Mutating a nanobody against an MpsC domain protein

The target was a protein from Peptococcaceae containing an MpsC domain, named for a Na+-translocating system that generates membrane potential. The sequence used may represent one domain of it.

Target sequence: MSSRKERTAGDDYLGDVKQEIIRCYNQVNQRIFNIGTKWVKVELSDHYIFVIAKHRRVAGNAIVDQKLPILSRMVDVVLLDEFKESLNIELSRQLNLDIETVLKDYDPLTELAGTLIVLNKPL

Starting nanobody (VHH) sequence: QVQLVESGGGLVQSGDSLRLSCTASGRIGRIFDMGWYRQAPGKRRELVADISVVGRTKYADSVKGRFTISRDNTKDTVYLQMNSLKPEDTAVYYCNALVGLDLEEYWGKGTQVTVSS

Here is the predicted structure of the unmutated complex.
């Protein structure tokens, strides 16, 4: 086996990047929402990083949810905005990415979260 | 399209140190891996060390503990610090990079390292 074939056969360079993205996602998710994920999948494209994850809905404070539902929803929005900003910062730092924007949505019926990271330069 | 330019080679004595640098230039996607190979006369080109974009390193057994690879992603530059050099390290050292999602491979022209006893 040549040195070049040994290097290629034993390495998953794109997988390394996906693993780092997953690590960043889970770290930010835990910090902002204090909840783990059941799984996280990453797809890479030239200008896009797509992250799909499955996790339970973030539990609110039951008293606040019942007595001040509008405030509870406002908290959810703030936490989502904080997640997007924190993920942008963390990924930019760890992978030196030039991120244009982070888009995110969550479906509580399927417990799926989708995150689209749009890059200014190709990955 | 990517050009790799090595520097830092030379003639040194056994036990000395050298630091190699390799800078990538050109317009392209992300460099997923950079590394160093070497080829001595009459021998096959062999991996010396490489480092991925996330900092994972690999070293040939013959250089572990003596050589250190590092990377500056903001400058697209890889460094090889070679300590405790031996005559057996004499070779042309080539820079190598894997670029873009297709992991296209690029080679430098090489820099000579000669270690006298």
């Amino acid at each position: 086996m040549s040195s070049r074939k040994e290097r290629t056969a034993g390495d998953d360079y794109l997988g390394d990047v996906k693993q780092e993205i997953i690590r960043c996602y889970n770290q930010v998710n835990q910090r902002i929402f204090n909840i783990g994920t059941k799984w996280v999948k990453v797809e890479l494209s030239d200008h896009y990083i797509f992250v799909i994850a499955k996790h339970r809905r973030v539990a609110g404070n039951a008293i606040v949810d019942q007595k001040l539902p509008i405030l509870s929803r406002m908290v959810d929005v703030v936490l989502l905005d904080e997640f997007k900003e924190s993920l942008n910062i963390e990924l930019s730092r760890q992978l030196n990415l030039d991120i244009e924007t982070v888009l995110k949505d969550y479906d509580p019926l399927t417990e799926l979260a989708g995150t689209l990271i749009v890059l200014n330069k190709p990955l | 399209q990517v050009q790799l330019v090595e520097s830092g080679g030379g003639l040194v004595q056994s036990g000395d140190s050298l630091r190699l640098s390799c800078t990538a230039s050109g317009r392209i996607g992300r460099i997923f891996d950079m590394g160093w190979y070497r080829q001595a006369p009459g021998k096959r080109r062999e991996l010396v060390a490489d480092i991925s974009v996330v900092g994972r390193t690999k070293y040939a057994d013959s250089v572990k503990g003596r050589f250190t690879i590092s990377r500056d992603n903001t400058k697209d530059t890889v460094y090889l610090q070679m300590n405790s050099l031996k005559p057996e390290d004499t070779a042309v050292y080539y820079c190598n990079a894997l670029v873009g999602l297709d992991l296209e491979e690029y080679w430098g022209k090489g820099t000579q390292v000669t270690v006298s006893s």

The site on the target comprised helical residues (Y13, L14, D16, V17, E20, L95), strand residues (L44, S45) and loop residues (K5, R7, T8, D11, D46, N96, L97, P122, L123). Numbering is sequential along each chain and follows no antibody scheme. All structures and binding outcomes described here were predicted by computer, not measured. Each step mutated the best binder so far, called the reference, and was compared with it.

Step 1 changed G to P at position 29 in CDR1, where the glycine grazed target L123. Binding was modelled for this variant, and the result was a loss relative to the reference. No reliable pose emerged. Proline restricts the backbone, so the loop may have needed a shape more easily reached by glycine.

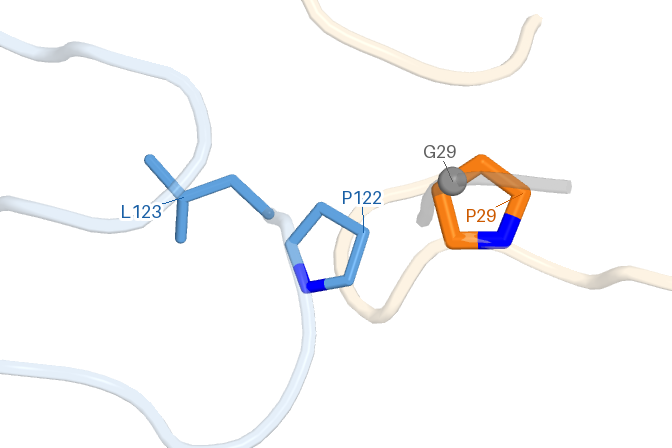
G to P at position 29 near target P122 and L123, with the old side chain gray, the new one orange and target residues blue. Dashes in these pictures mark polar contacts in a single prediction; some don't hold up in repeat predictions, and the text doesn't count them.

Step 2 changed S to L at position 52 in CDR2, where the serine lightly touched target D16. When introduced into the binder, leucine impaired predicted binding. The complex could not be modelled with confidence, but a bulky hydrophobic group plausibly fitted poorly beside the target's carboxylate.

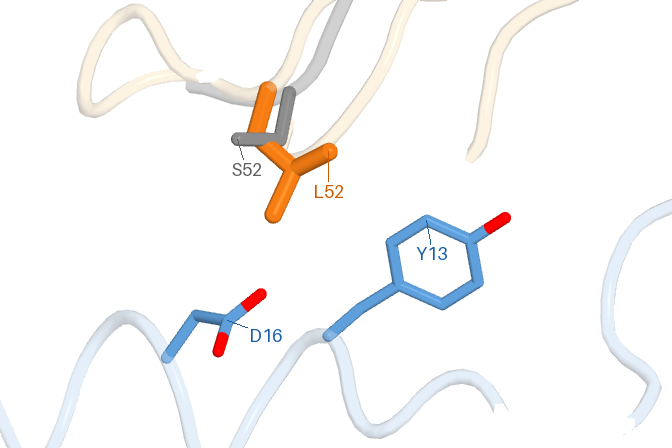
S to L at position 52, with target Y13 and D16.

Step 3 changed E to D at position 105 in CDR3, which had only marginal contact with target R7. Compared with the reference, this mutation was predicted to reduce affinity sharply, and it gave no dependable pose. Aspartate keeps the charge with a shorter reach, but so faint an original contact did not explain so large an effect.

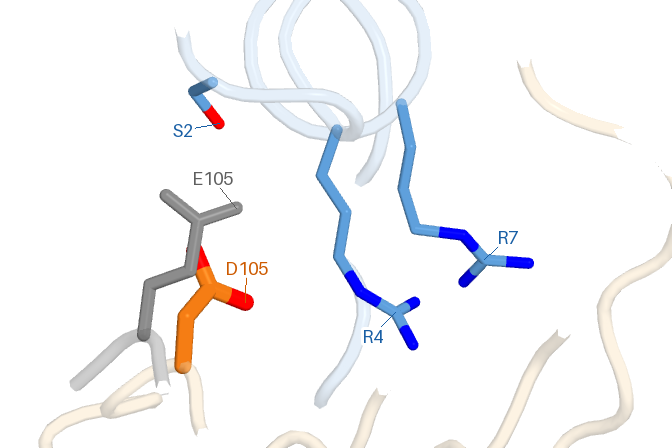
E to D at position 105, with target S2, R4 and R7.

Step 4 combined F to Y at position 32 and D to E at position 33, both in CDR1, with L to Y at position 101 in CDR3. On the target, F32 had packed against Y13, L14 and V17, D33 had touched Y13 and formed a salt bridge with R7, and L101 had rested on L44 and S45. The computed result was a large loss in binding, with no settled pose. Three contacting side chains had grown at once, and none could be singled out.

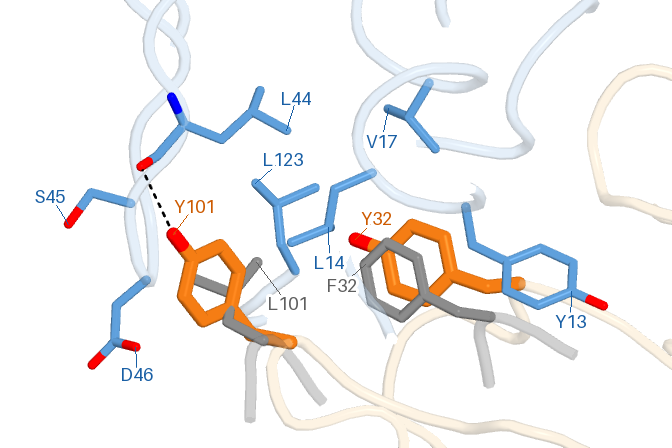
L to Y at position 101 and F to Y at position 32, with target Y13, L14, V17, L44, S45 and L123.

Step 5 changed R to I at position 30 in CDR1. The arginine had hydrogen-bonded to the backbone of target L95 and N96 and lain against L123. Isoleucine had little effect on predicted binding, and the reference was kept. The new residue packed against target V17, L95 and L123, while binder I28, V53 and N73 gained contacts with target P122, L95 and N96, respectively. Binder Y37 and N96 lost their hydrogen bonds to target R7. Added packing apparently offset the lost polar contacts.

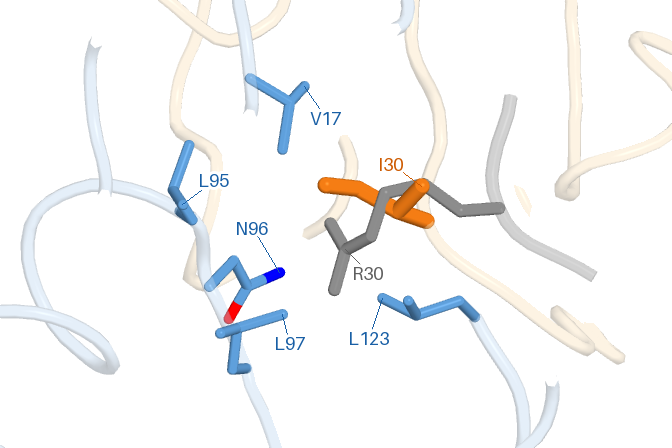
R to I at position 30, with target V17, L95, N96, L97 and L123.

Step 6 combined G to M at position 29, N to V at position 96 in CDR3, and L to R at position 101. The original residues had, respectively, grazed target L123, hydrogen-bonded to R7, and packed against L44 and S45. The set was predicted to reduce affinity greatly and yielded no trustworthy pose. A charge on a largely hydrophobic patch was one possible cause, although the other mutations could have contributed.

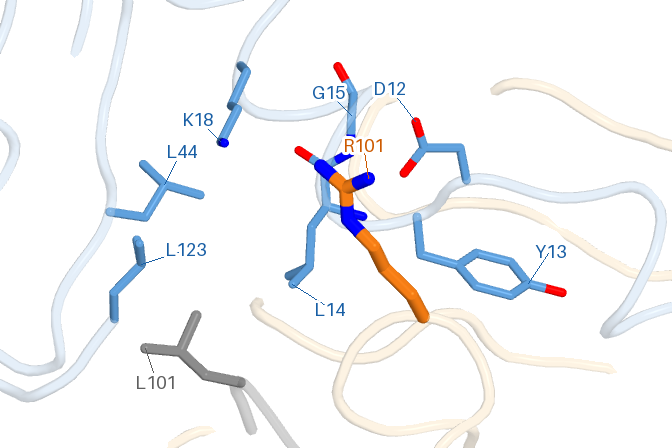
L to R at position 101, laid onto the reference pose, with target Y13, L14, K18, L44 and L123.

Step 7 changed R to K at position 56 in CDR2, where the arginine formed a salt bridge with target D16. Modelled binding showed a gain, and this variant became the reference. Lysine kept the salt bridge and also packed against D16, while binder R45 and W107 picked up contacts with target M1. The slimmer side chain may have settled more closely against the helix while supplying the same charge.

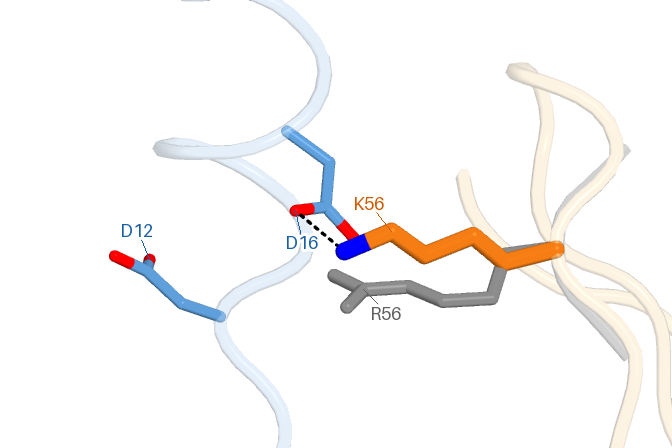
R to K at position 56, with target D12 and D16.

Step 8 combined F to Y at position 32, D to G at position 50 in CDR2, and L to F at position 103 in CDR3. In the new reference, F32 lay against target Y13, L14 and V17, D50 only brushed R7 and Y13, and L103 packed against Y13. These mutations severely impaired predicted binding and left the pose uncertain. Removing an acid near target R7 or crowding Y13 might have been responsible.

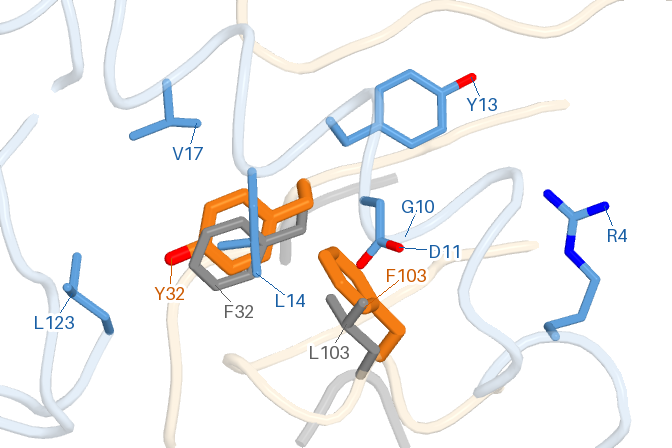
F to Y at position 32 and L to F at position 103, with target Y13, L14, V17 and L123.

Step 9 combined V to R at position 54 in CDR2, L to K at position 101, and L to Y at position 103. On the target, V54 had touched D16 and V17, L101 had covered L44, S45, D46 and L123, and L103 had met Y13. Affinity was predicted to fall far below that of the reference, and no convincing pose was found. Although both new positive charges had target acids nearby, the loss of three aliphatic side chains may have mattered more.

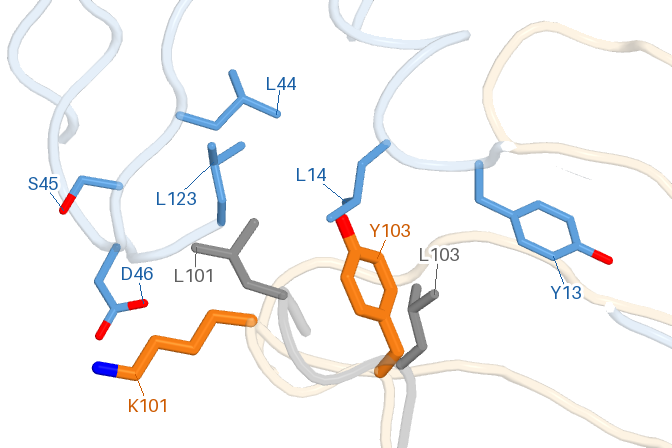
L to Y at position 103 and L to K at position 101, laid onto the reference pose, with target Y13, L14, L44, S45, D46 and L123.

Step 10 changed L to V at position 98 in CDR3, where the leucine packed against target Y13. The result in the model was a large loss of binding. Valine still touched Y13 and also met target R4, but binder F32, Y37 and V54 lost their packing against target Y13, R7 and V17, respectively. The shorter, beta-branched side chain probably changed how the binder sat, disturbing contacts well beyond its own.

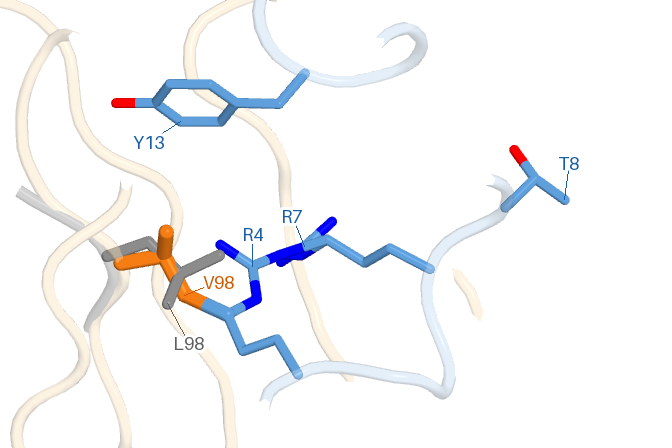
L to V at position 98, with target R4, R7, T8 and Y13.

Step 11 combined F to Y at position 32, D to S at position 33, and L to N at position 103. All three original residues had touched target Y13, with F32 also reaching L14 and V17 and D33 pairing with R7. Together the mutations greatly weakened predicted binding, and no pose could be assigned reliably. A polar asparagine may have replaced leucine poorly against the ring of Y13, but its effect was not isolated.

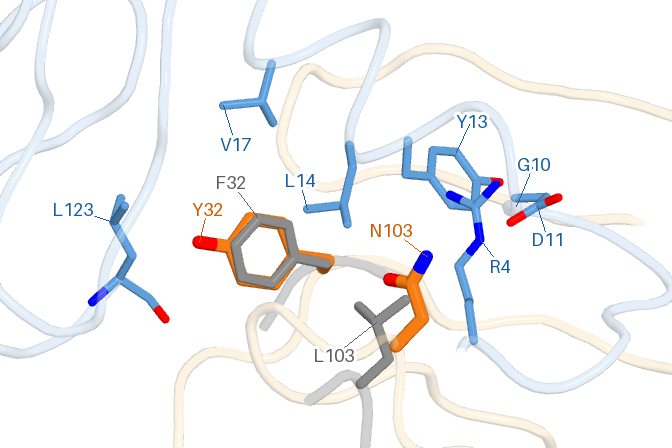
F to Y at position 32 and L to N at position 103, with target Y13, L14, V17 and L123.

Step 12 combined G to F at position 29, L to Y at position 98, and E to R at position 105. G29 had skimmed target P122 and L123, L98 had packed against Y13, and E105 had touched R4 and formed a salt bridge with R7. The variant was predicted to have much lower affinity and had no well-defined pose. Either aromatic ring could have caused crowding, and the charge reversal could have repelled the target's arginines.

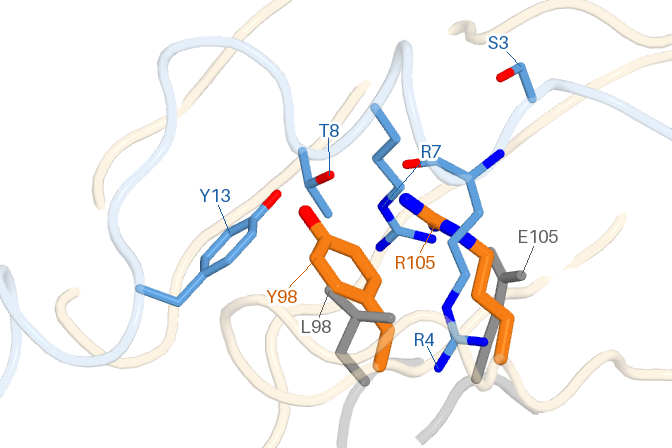
E to R at position 105 and L to Y at position 98, laid onto the reference pose, with target R4, R7, T8 and Y13.

Step 13 changed I to F at position 28 in CDR1, which just reached target P122. Predicted binding was roughly at parity with the reference, which was retained. Phenylalanine made no consistent target contact, suggesting that the position was peripheral. Binder L103 gained packing against target L14, whereas F32 lost target Y13, W107 lost M1, and E105 lost its salt bridge with R7.

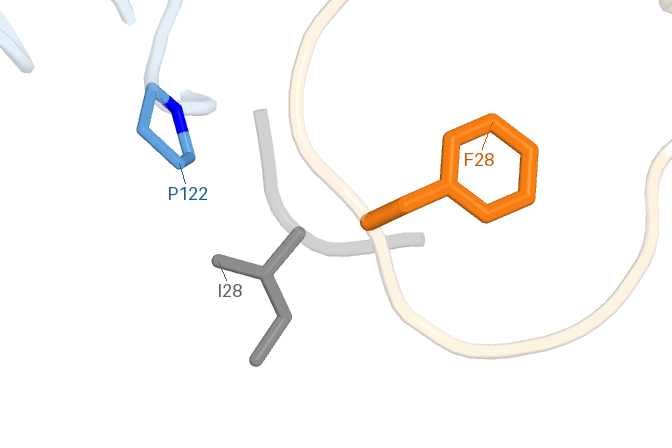
I to F at position 28, with target P122.

Step 14 combined R to M at position 30, N to I at position 96, and L to W at position 101. R30 had bonded to the backbone of target L95 and N96 and touched L123, binder N96 had hydrogen-bonded to R7, and L101 had covered L44, S45, D46 and L123. The mutations left computed binding about the same and were not carried forward. M30 kept only the L123 contact and I96 made no lasting one, while W101 spread over target L14, L44, S45 and L123. Elsewhere, binder D33 gained a hydrogen bond to target Y13, and E105 lost its salt bridge. Broader hydrophobic coverage may have balanced the polar losses.

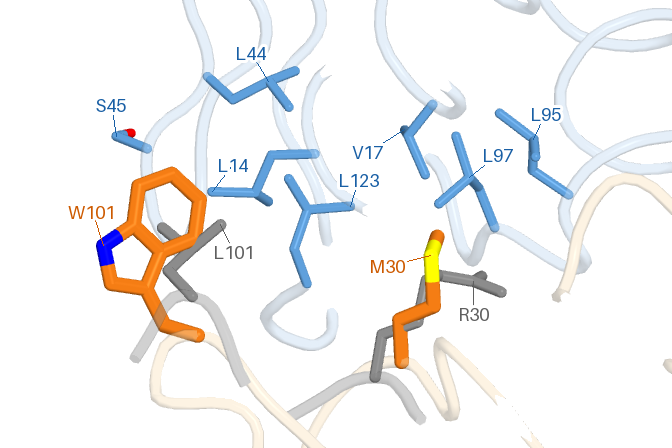
L to W at position 101 and R to M at position 30, with target L14, V17, L44, S45, L95 and L123.

Step 15 changed D to A at position 33, where the aspartate formed a salt bridge with target R7 and packed against Y13. This mutation was predicted to enhance affinity, and the variant became the reference. Alanine kept the Y13 contact, binder D50 gained a hydrogen bond to Y13, and L103 reached target L14. The salt bridge disappeared, as did the binder's F32 contact with Y13, Y37 hydrogen bond to R7 and R45 contact with M1, and E105 came near the like-charged target E6. A small, neutral residue perhaps let Y13 sit more favorably, which would mean the salt bridge had been worth less than it appeared.

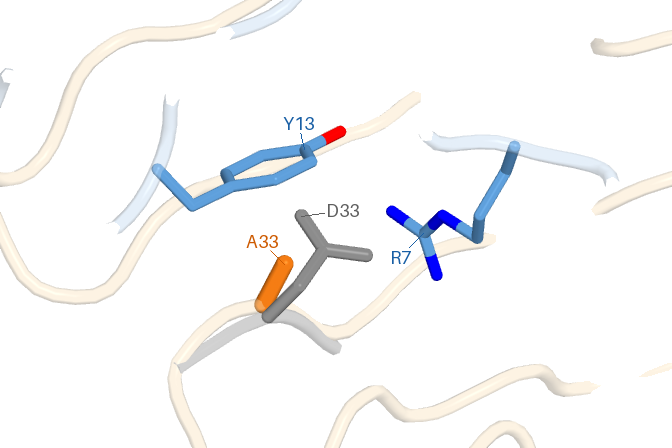
D to A at position 33, with target R7 and Y13.

Step 16 combined G to Y at position 29, L to V at position 101, and L to I at position 103. G29 had grazed target P122 and L123, L101 had packed against L44, S45 and L123, and L103 against Y13 and L14. The modelled outcome was a large loss in binding, without a credible pose. Both CDR3 residues stayed hydrophobic, so their altered shapes or the loss of the CDR1 glycine may have been the cause.

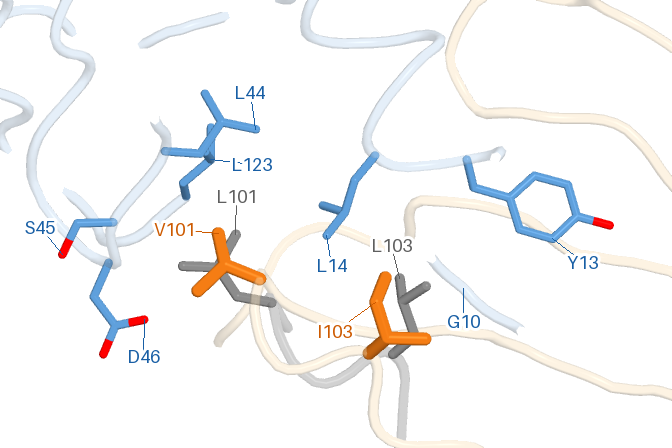
L to V at position 101 and L to I at position 103, with target Y13, L14, L44, S45 and L123.

Step 17 combined F to Y at position 32 with two CDR3 mutations, D to S at position 102 and E to D at position 104. F32 had packed against target L14, V17 and L123, while both acids had only brushed K5. The set improved predicted binding and became the reference. Y32 kept the packing and added a hydrogen bond to the backbone of target L123. S102 made no stable contact, and D104 still brushed K5. Binder R30 gained target L97, and E105 met K5 and no longer lay close to E6. The new hydrogen bond was a plausible contributor, but Y32 was never tested alone and had appeared in three variants that fared badly, so its value could have depended on its neighbors.

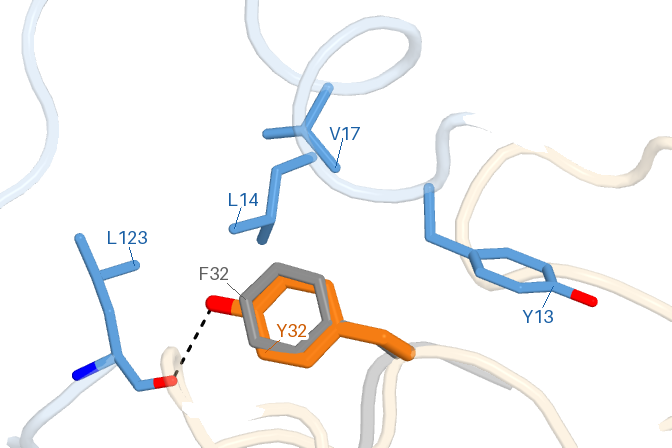
F to Y at position 32, with target Y13, L14, V17 and L123.

The design from step 17 was the best overall, carrying Y32, A33, K56, S102 and D104. It was predicted to bind far better than the starting nanobody, with moderate confidence in the interface.

Final sequence: QVQLVESGGGLVQSGDSLRLSCTASGRIGRIYAMGWYRQAPGKRRELVADISVVGKTKYADSVKGRFTISRDNTKDTVYLQMNSLKPEDTAVYYCNALVGLSLDEYWGKGTQVTVSS

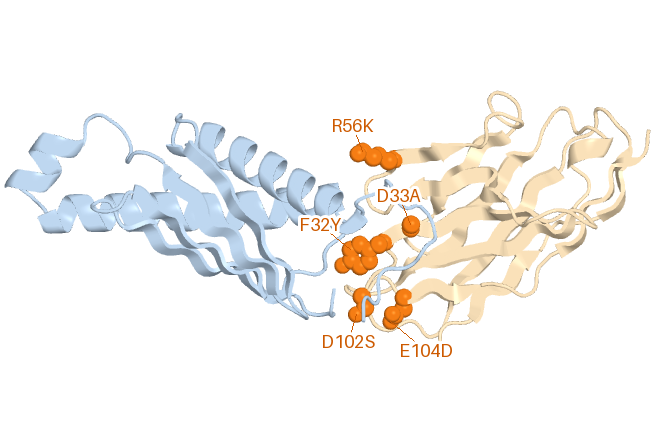
The final complex, with the target pale blue, the binder pale orange and the side chains that differ from the start shown as orange spheres.

For this target, the predictions favored close, mainly hydrophobic packing around its Y13, L14, V17 and L123. The binder supplied this with an aromatic ring at position 32, alanine at 33, serine at 52, valine at 54, and leucines at 98 and 103. Position 101 suited a large hydrophobic residue over target L44 and S45, with leucine retained and tryptophan tolerated in one combination. Around this core, binder K56 and K58 paired with target D16 and D11, while D50, N96 and Y37 engaged target R7. Arginine at position 30 bonded to the target backbone, although isoleucine did about as well.

The predictions argued against proline at binder position 29, leucine at 52, and shortening L98 or E105. They also preferred alanine to aspartate at 33, despite the lost salt bridge. Bulky residues at 29, positive charges at 101 and replacements of L103 appeared only in poorly performing combinations, so they warranted caution without being individually shown to do harm.